Student: The target is a DUF952 domain-containing protein from Rhodohalobacter: MSSNLIFHAVSKRNWNEFNKGGFYNPEGSKYDDGIVCVNANQLKDYINQNFKGRRQVLVLVIDKLRLIPKTVYEKEKQIYLIKDRINMDAILDKIYVKPNEEGVFDIEITED

The starting nanobody, numbered sequentially along its chain, is: EVQLVESGGGLVQAGGSLRLSCVASGIDVSGSAMAWYRQPPGNERDWVATIVLDARLYADSVKGRFTVSRDNAKNTLYLQMNSLEPEDTATYYCWDFFKKIWGQGTLVTVSS

In silico complex, binder last:
Amino acid sequence: MSSNLIFHAVSKRNWNEFNKGGFYNPEGSKYDDGIVCVNANQLKDYINQNFKGRRQVLVLVIDKLRLIPKTVYEKEKQIYLIKDRINMDAILDKIYVKPNEEGVFDIEITED
Amino acid sequence: EVQLVESGGGLVQAGGSLRLSCVASGIDVSGSAMAWYRQPPGNERDWVATIVLDARLYADSVKGRFTVSRDNAKNTLYLQMNSLEPEDTATYYCWDFFKKIWGQGTLVTVSS
Repeated sequence: MSSNLIFHAVSKRNWNEFNKGGFYNPEGSKYDDGIVCVNANQLKDYINQNFKGRRQVLVLVIDKLRLIPKTVYEKEKQIYLIKDRINMDAILDKIYVKPNEEGVFDIEITED
Repeated sequence: EVQLVESGGGLVQAGGSLRLSCVASGIDVSGSAMAWYRQPPGNERDWVATIVLDARLYADSVKGRFTVSRDNAKNTLYLQMNSLEPEDTATYYCWDFFKKIWGQGTLVTVSS
């Protein structure tokens, strides 16, 4: 059983803007405390809380073991904060997720 | 040279099942991030399922009905499709994220 995968949600437009030079580097005050990632069991809630009304969301599947930057777990909010730009080789997949007819992003993750 | 070859498509009645195969050569499926996408007639490719490390991720429209898996001994990625609906009609493609390569696709037609 592995818990090394963490997930980051971003719009396609922001992915295109922040994915440069071999790094994923979101800018501005939105990520001043770090780049927010969540565990599999919180991904659905996180996307629906932060991307309500969007037509699609891009989910980055990130391997913590491949991350170069410092990563801290904030237990009270149950999130991971990556404290610098993300090296591209830590990103294992990039998935487009669309909401259902009720506007809910419903994605299922099963871990073996 | 890396190749992905899909098979197992065909005509099936609604409610039926099919198992798609994606035989890989030039890569080891156990070490890859791999996915199934589908392209309905006249539409863009849509993500269906991803298998990476210990995780399996599914689009909302197929969760509970489709299962992605791999057989390392046969170097093959599978998509088990149960409870098929006419909306599942599409050409199904295998995708390897690291090599950025598509298979040629296998057609699935679900009749009512």

Tutor: All structures and binding changes here are computed predictions, not laboratory measurements.

Student: The binder's CDR1 residue Ala33 rests on target Leu92. Is A33V a good idea?

Tutor: A bad idea: predicted binding drops sharply, and no reliable pose emerges. There may be no room for a branched side chain.

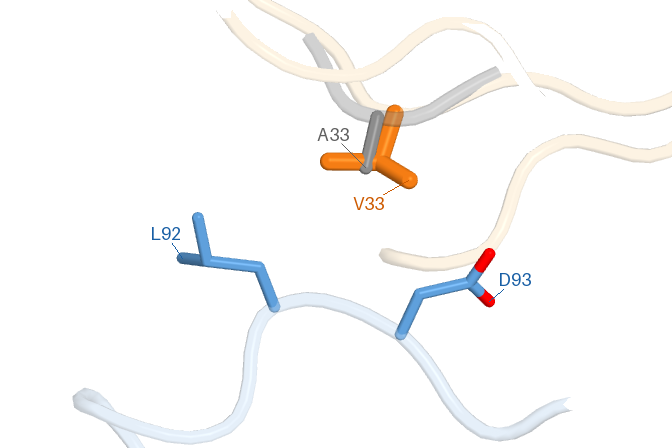
A33V near target Leu92 and Asp93, with the old side chain gray, the new one orange and target residues blue. Each close-up shows one of several predicted models, with close polar atoms joined by dashes; the text goes by what most predictions agree on, which may be fewer bonds.

Student: In CDR2, Val52 touches target Leu92, and Tyr58 pairs backbones with target Glu108. Would V52A with Y58I bind more strongly or weakly?

Tutor: More weakly, in the prediction, with the pose uncertain. Alanine may cover Leu92 less well, but either substitution could be responsible.

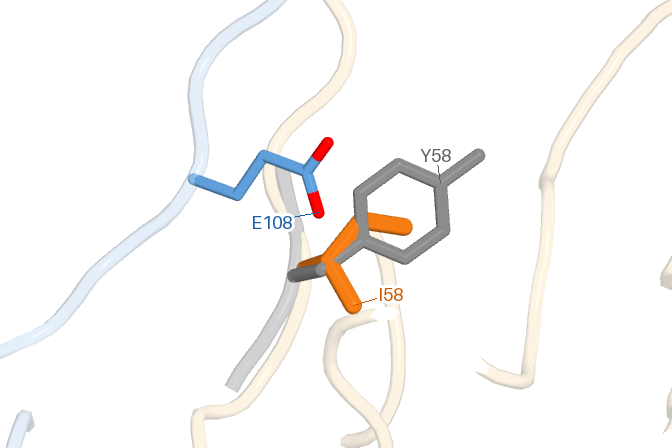
Y58I beside target Glu108.

Student: CDR2's Asp54 shares a backbone hydrogen bond with target Asp112. What is the verdict on D54T?

Tutor: Favourable: predicted binding rises greatly, making this the current lead. Threonine keeps that bond, and binder Tyr58 gains packing against target Glu108, though binder Thr50 and Leu53 lose some packing. Removing a negative charge beside the target's acidic tail probably eases repulsion.

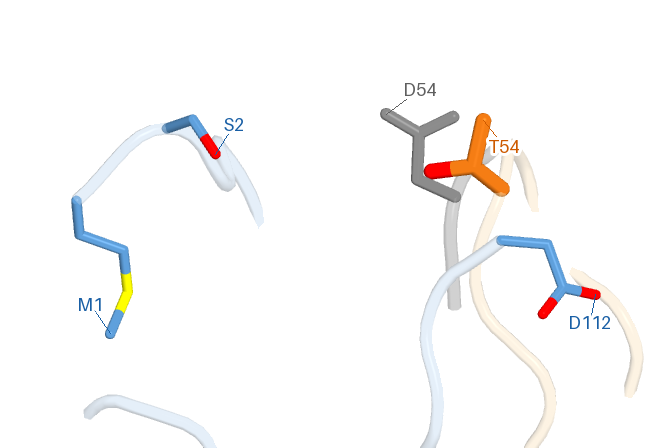
D54T with target Met1, Ser2 and Asp112.

Student: Binder Thr50 hydrogen-bonds to target Asp93, while binder Arg56 pairs backbones with target Thr110 and salt-bridges to Asp112. How do T50I and R56E alter recognition?

Tutor: Predicted recognition worsens greatly, leaving no dependable pose. Isoleucine lacks the bonding hydroxyl and glutamate brings negative charge toward the tail, so both may hurt.

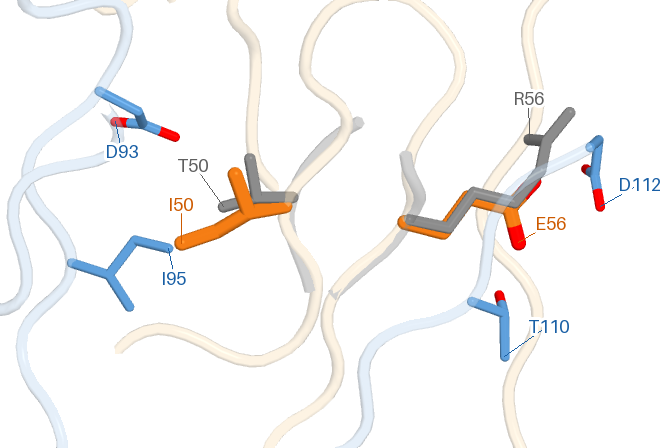
T50I and R56E overlaid on the earlier pose, with target Asp93, Ile95, Thr110 and Asp112.

Student: Binder Ala33 now sits against target Asp93, and CDR2's Ala55 grazes target Leu5, Thr110 and Glu111. Is A33I with A55I a good idea?

Tutor: No, modelled binding falls steeply and the placement is uncertain. Crowding at position 33 would fit the valine result, though this round cannot separate the substitutions.

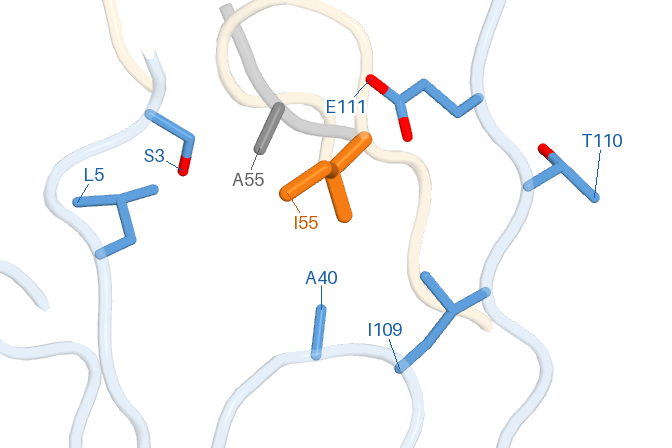
A55I near target Leu5, Ile109, Thr110 and Glu111.

Student: Binder Arg56 holds target Thr110 and Asp112, and binder Tyr58 lies along target Glu108. Is R56K with Y58F stronger or weaker?

Tutor: Neither; predicted binding is comparable, and the current lead stays. The backbone bonds and Glu108 packing survive, while the salt bridge goes. That bridge and the tyrosine hydroxyl appear dispensable.

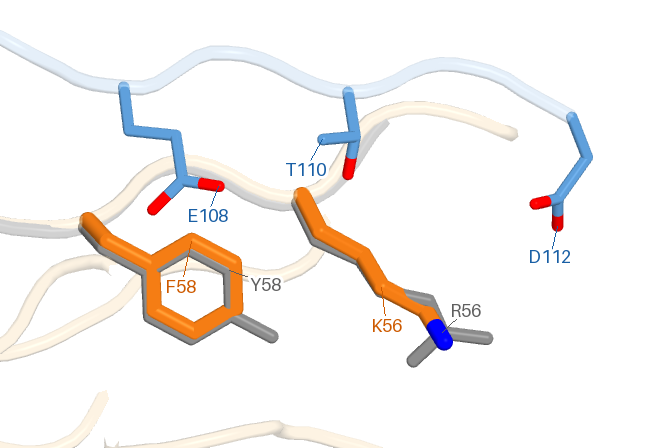
R56K and Y58F along target Glu108, Thr110 and Asp112.

Student: CDR3's Phe97 spans target Ile91, Leu92, Asp93 and Lys94. Your verdict on F97L?

Tutor: Unfavourable; computed binding goes far down. Leucine reaches only Leu92 and Asp93, and binder Leu53 loses target Leu92. This stretch seems to need a broad ring.

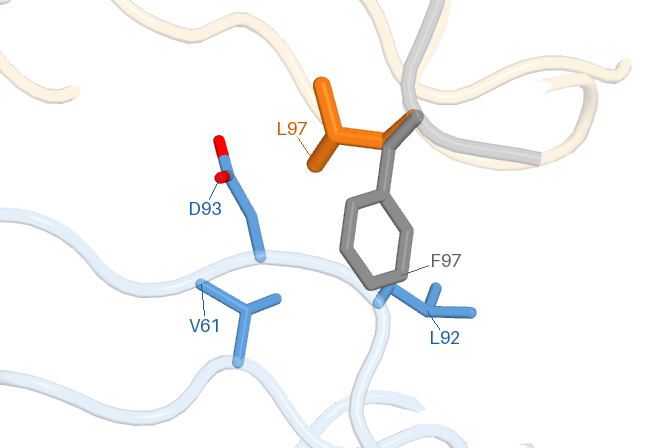
F97L with target Val61, Leu92 and Asp93, the old binder overlaid on the new pose.

Student: Binder Phe97 covers that stretch, and binder Thr54 bonds to target Asp112's backbone. How do T54N and F97Y affect recognition?

Tutor: Predicted recognition improves, and both enter the current lead. Asparagine keeps the backbone bond, and tyrosine covers target Leu92 through Lys94 but no longer Ile91. The contacts do not explain the gain or show which substitution supplies it.

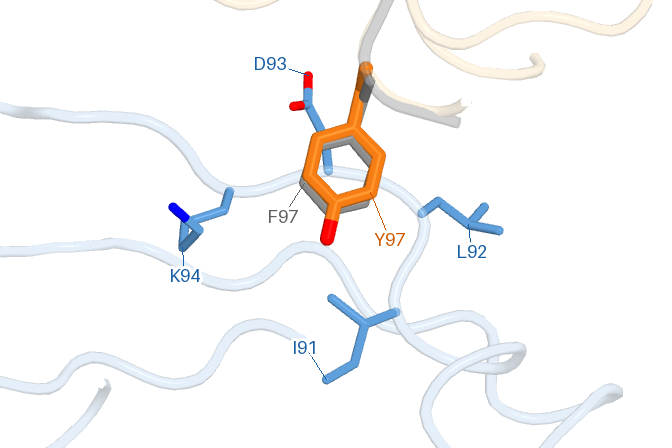
F97Y beside target Ile91 through Lys94.

Student: Binder Tyr97 lies over target Leu92 through Lys94, and its neighbour Phe98 also touches Leu92. Are Y97F and F98N a good idea?

Tutor: No, expected affinity drops. Phenylalanine regains target Ile91, but asparagine makes no lasting contact. Uncovering Leu92 is a plausible cost, though the lost hydroxyl may matter too.

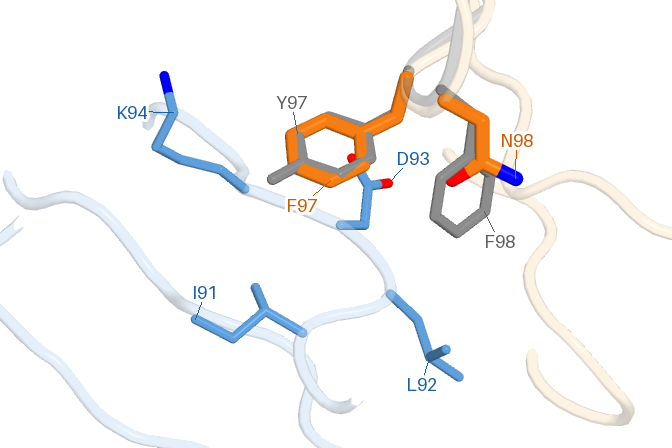
Y97F and F98N with target Ile91 through Lys94.

Student: Would F98R alone, replacing that ring on target Leu92, give a stronger or weaker binder?

Tutor: Much weaker, by prediction. Arginine gives up the packing and lands near target Arg66, where the positive charges probably repel.

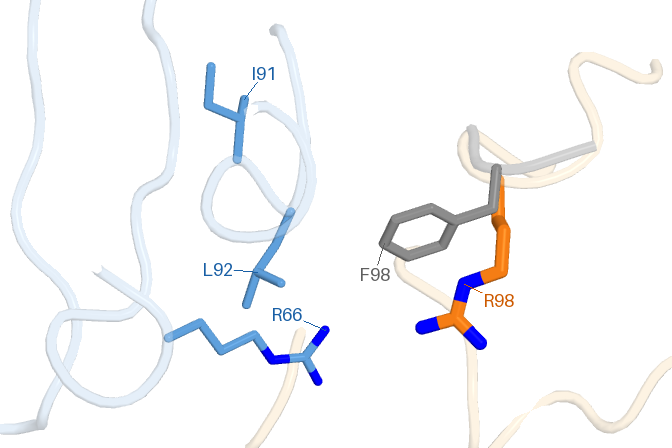
F98R near target Arg66, Ile91 and Leu92.

Student: CDR2's Leu57 nestles among target Ile95, Ile107 and Ile109. How would you judge L57N?

Tutor: Very unfavourable for predicted binding, with no trustworthy pose. A polar amide probably finds no hydrogen-bond partners among those hydrocarbon side chains.

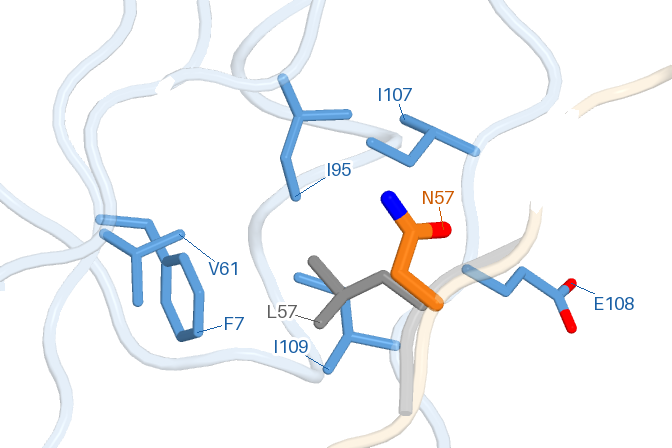
L57N among target Phe7, Val61, Ile95, Ile107 and Ile109.

Student: Binder Thr50 now touches target Ile95, and binder Tyr97 covers target Leu92 through Lys94. What do T50H and Y97L do to recognition?

Tutor: Modelled recognition worsens severely. Histidine contacts Ile95 and hydrogen-bonds to target Asp93, but leucine misses Lys94. Binder Val52 and Leu53 also lose Leu92, and binder Asp46 loses its salt bridge to target Lys98. This echoes F97L, although histidine's bulk may contribute.

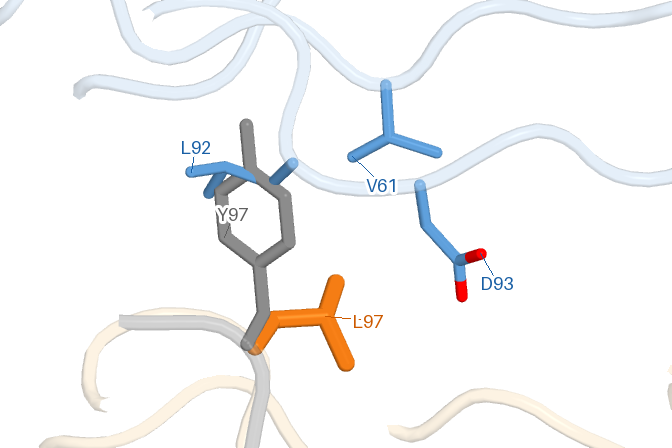
Y97L with target Val61, Leu92 and Asp93, the old binder overlaid on the new pose.

Student: CDR1's Met34 has no stable target contact, while Tyr97 still covers target Leu92 through Lys94. Is M34L with Y97W a good idea?

Tutor: A good idea: predicted affinity rises, and both join the current lead. Tryptophan keeps the packing and adds a hydrogen bond to target Ile91's backbone, presumably through its ring NH. Binder Leu34 makes no stable contact either, but could help indirectly.

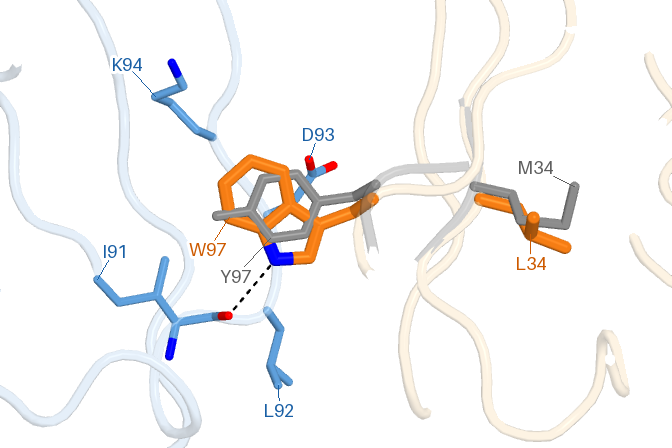
Y97W and M34L with target Ile91 through Lys94.

Student: Binder Leu57 now contacts target Ile95 and Ile109. Stronger or weaker with L57F?

Tutor: Far weaker, the prediction says. The ring keeps both contacts and adds target Phe7 and Val61, while binder Glu44 loses its salt bridge to target Lys98. The extra bulk may shift the binder out of its best fit.

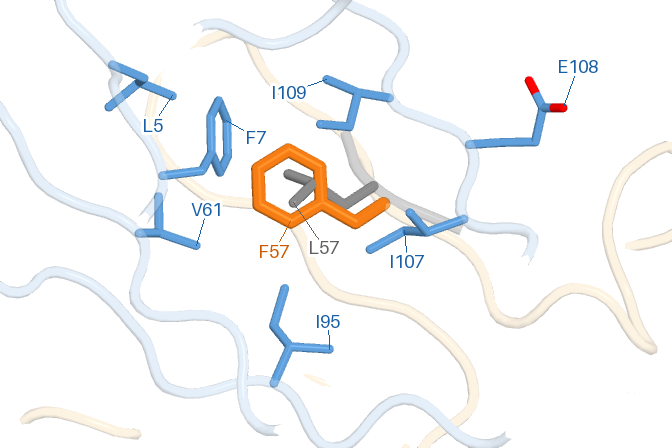
L57F among target Phe7, Val61, Ile95 and Ile109.

Student: Binder Phe98 still leans on target Leu92. What verdict does F98G get?

Tutor: Unfavourable; computed binding goes down. Glycine holds no contact, and binder Trp97 loses its bond to target Ile91, despite new packing by binder Ala33, Val52 and Leu53. Phe98 may both cover Leu92 and steady CDR3.

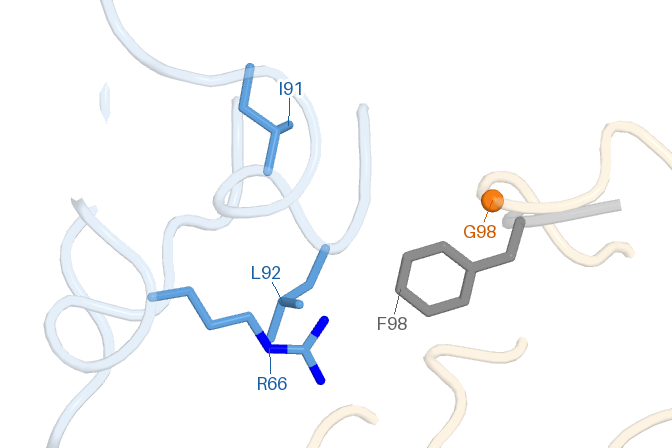
F98G near target Arg66, Ile91 and Leu92.

Student: Binder Asn54 and Arg56 pair backbones with target Asp112 and Thr110, and the arginine also salt-bridges to Asp112. How do N54D and R56L change recognition?

Tutor: Predicted recognition becomes much worse. The backbone bonds persist, aspartate reaches target Met1 and Ser2, and leucine touches Asp112. But the salt bridge is gone and aspartate sits near target Glu111, again suggesting charge repulsion.

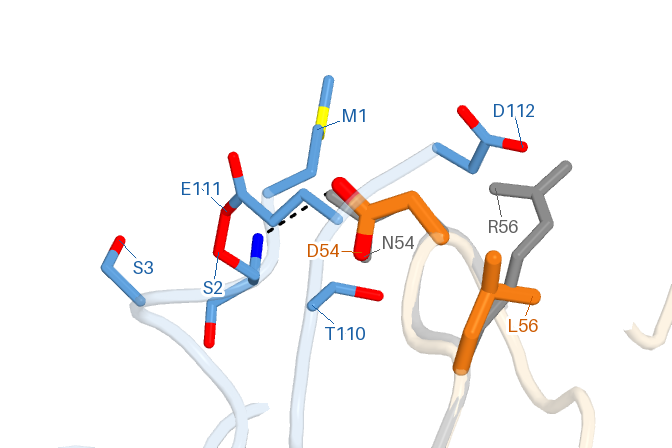
N54D and R56L with target Met1, Ser2 and Thr110 through Asp112.

Student: Binder Leu53 touches target Leu92, while binder Trp97 bonds to target Ile91 and covers Leu92 through Lys94. Is L53R with W97F a good idea?

Tutor: No, expected binding drops heavily. Arginine packs against target Leu5 and Leu92 and salt-bridges to Asp63, but approaches target Arg66. Phenylalanine packs without the Ile91 bond, and binder Thr50 loses its bond to target Asp93. Repulsion and lost hydrogen bonds could both contribute.

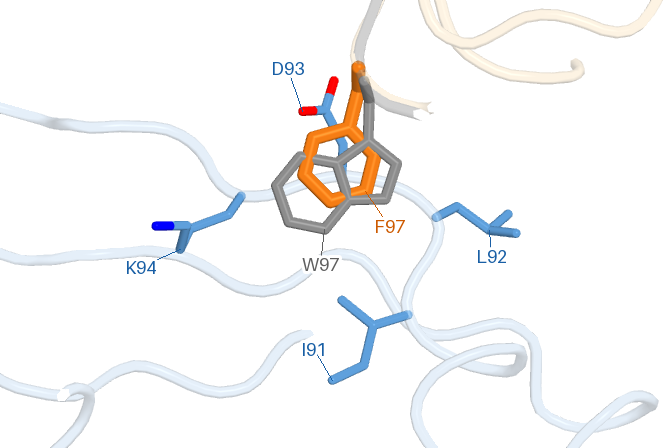
W97F beside target Ile91 through Lys94.

Student: Binder Val52 sits on target Leu92. Would V52R be stronger or weaker?

Tutor: Much weaker in the prediction, without a settled pose. A long, charged side chain probably suits this hydrophobic spot poorly.

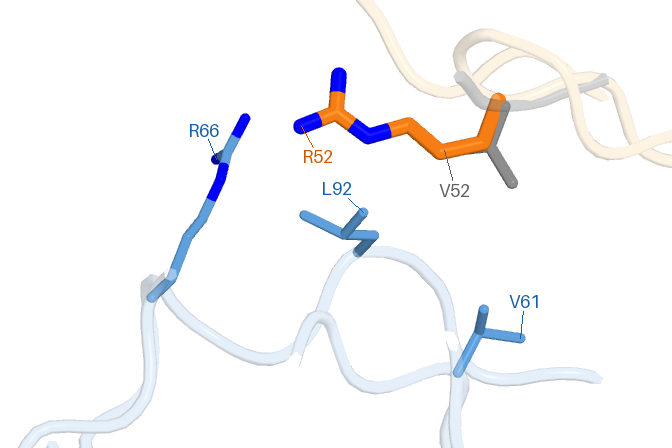
V52R overlaid on the earlier pose, with target Val61, Arg66 and Leu92.

Student: Which design comes out best overall?

Tutor: The one carrying M34L, D54N and F97W relative to the start. It has a confidently modelled interface and far better predicted binding: EVQLVESGGGLVQAGGSLRLSCVASGIDVSGSALAWYRQPPGNERDWVATIVLNARLYADSVKGRFTVSRDNAKNTLYLQMNSLEPEDTATYYCWDWFKKIWGQGTLVTVSS

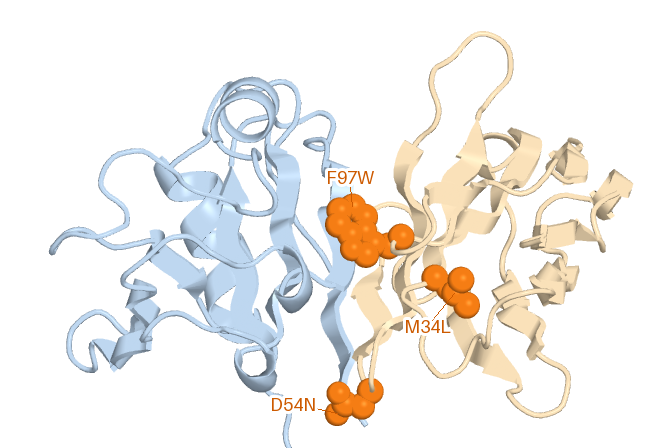
The final complex, with the target pale blue, the binder pale orange and side chains changed from the start as orange spheres.

Student: What does this target want from a binder?

Tutor: The predictions favour hydrophobic cover for target Leu92 from binder Val52, Leu53 and Phe98, plus an aromatic ring at binder position 97. Tryptophan does best there, though it appears only alongside M34L. Against target Ile95 and Ile109, binder position 57 favours leucine over a polar amide or a larger ring.

Along the target's acidic tail, binder positions 54, 56 and 58 supply backbone hydrogen bonds. The favoured designs are neutral and polar at 54, positive at 56 and aromatic at 58. They also keep binder Thr50 bonded to target Asp93, and untested framework contacts: Trp47 on target Ile95 and Ile107, Glu44 and Asp46 with target Lys98, and Lys63 with target Asp106.

In the binder, the predictions argue against enlarging Ala33, placing acids at 54 or 56, putting arginine at 52, 53 or 98, or removing the rings at 97 and 98. The advice on 53, 56 and 58 is less certain because it rests on paired substitutions.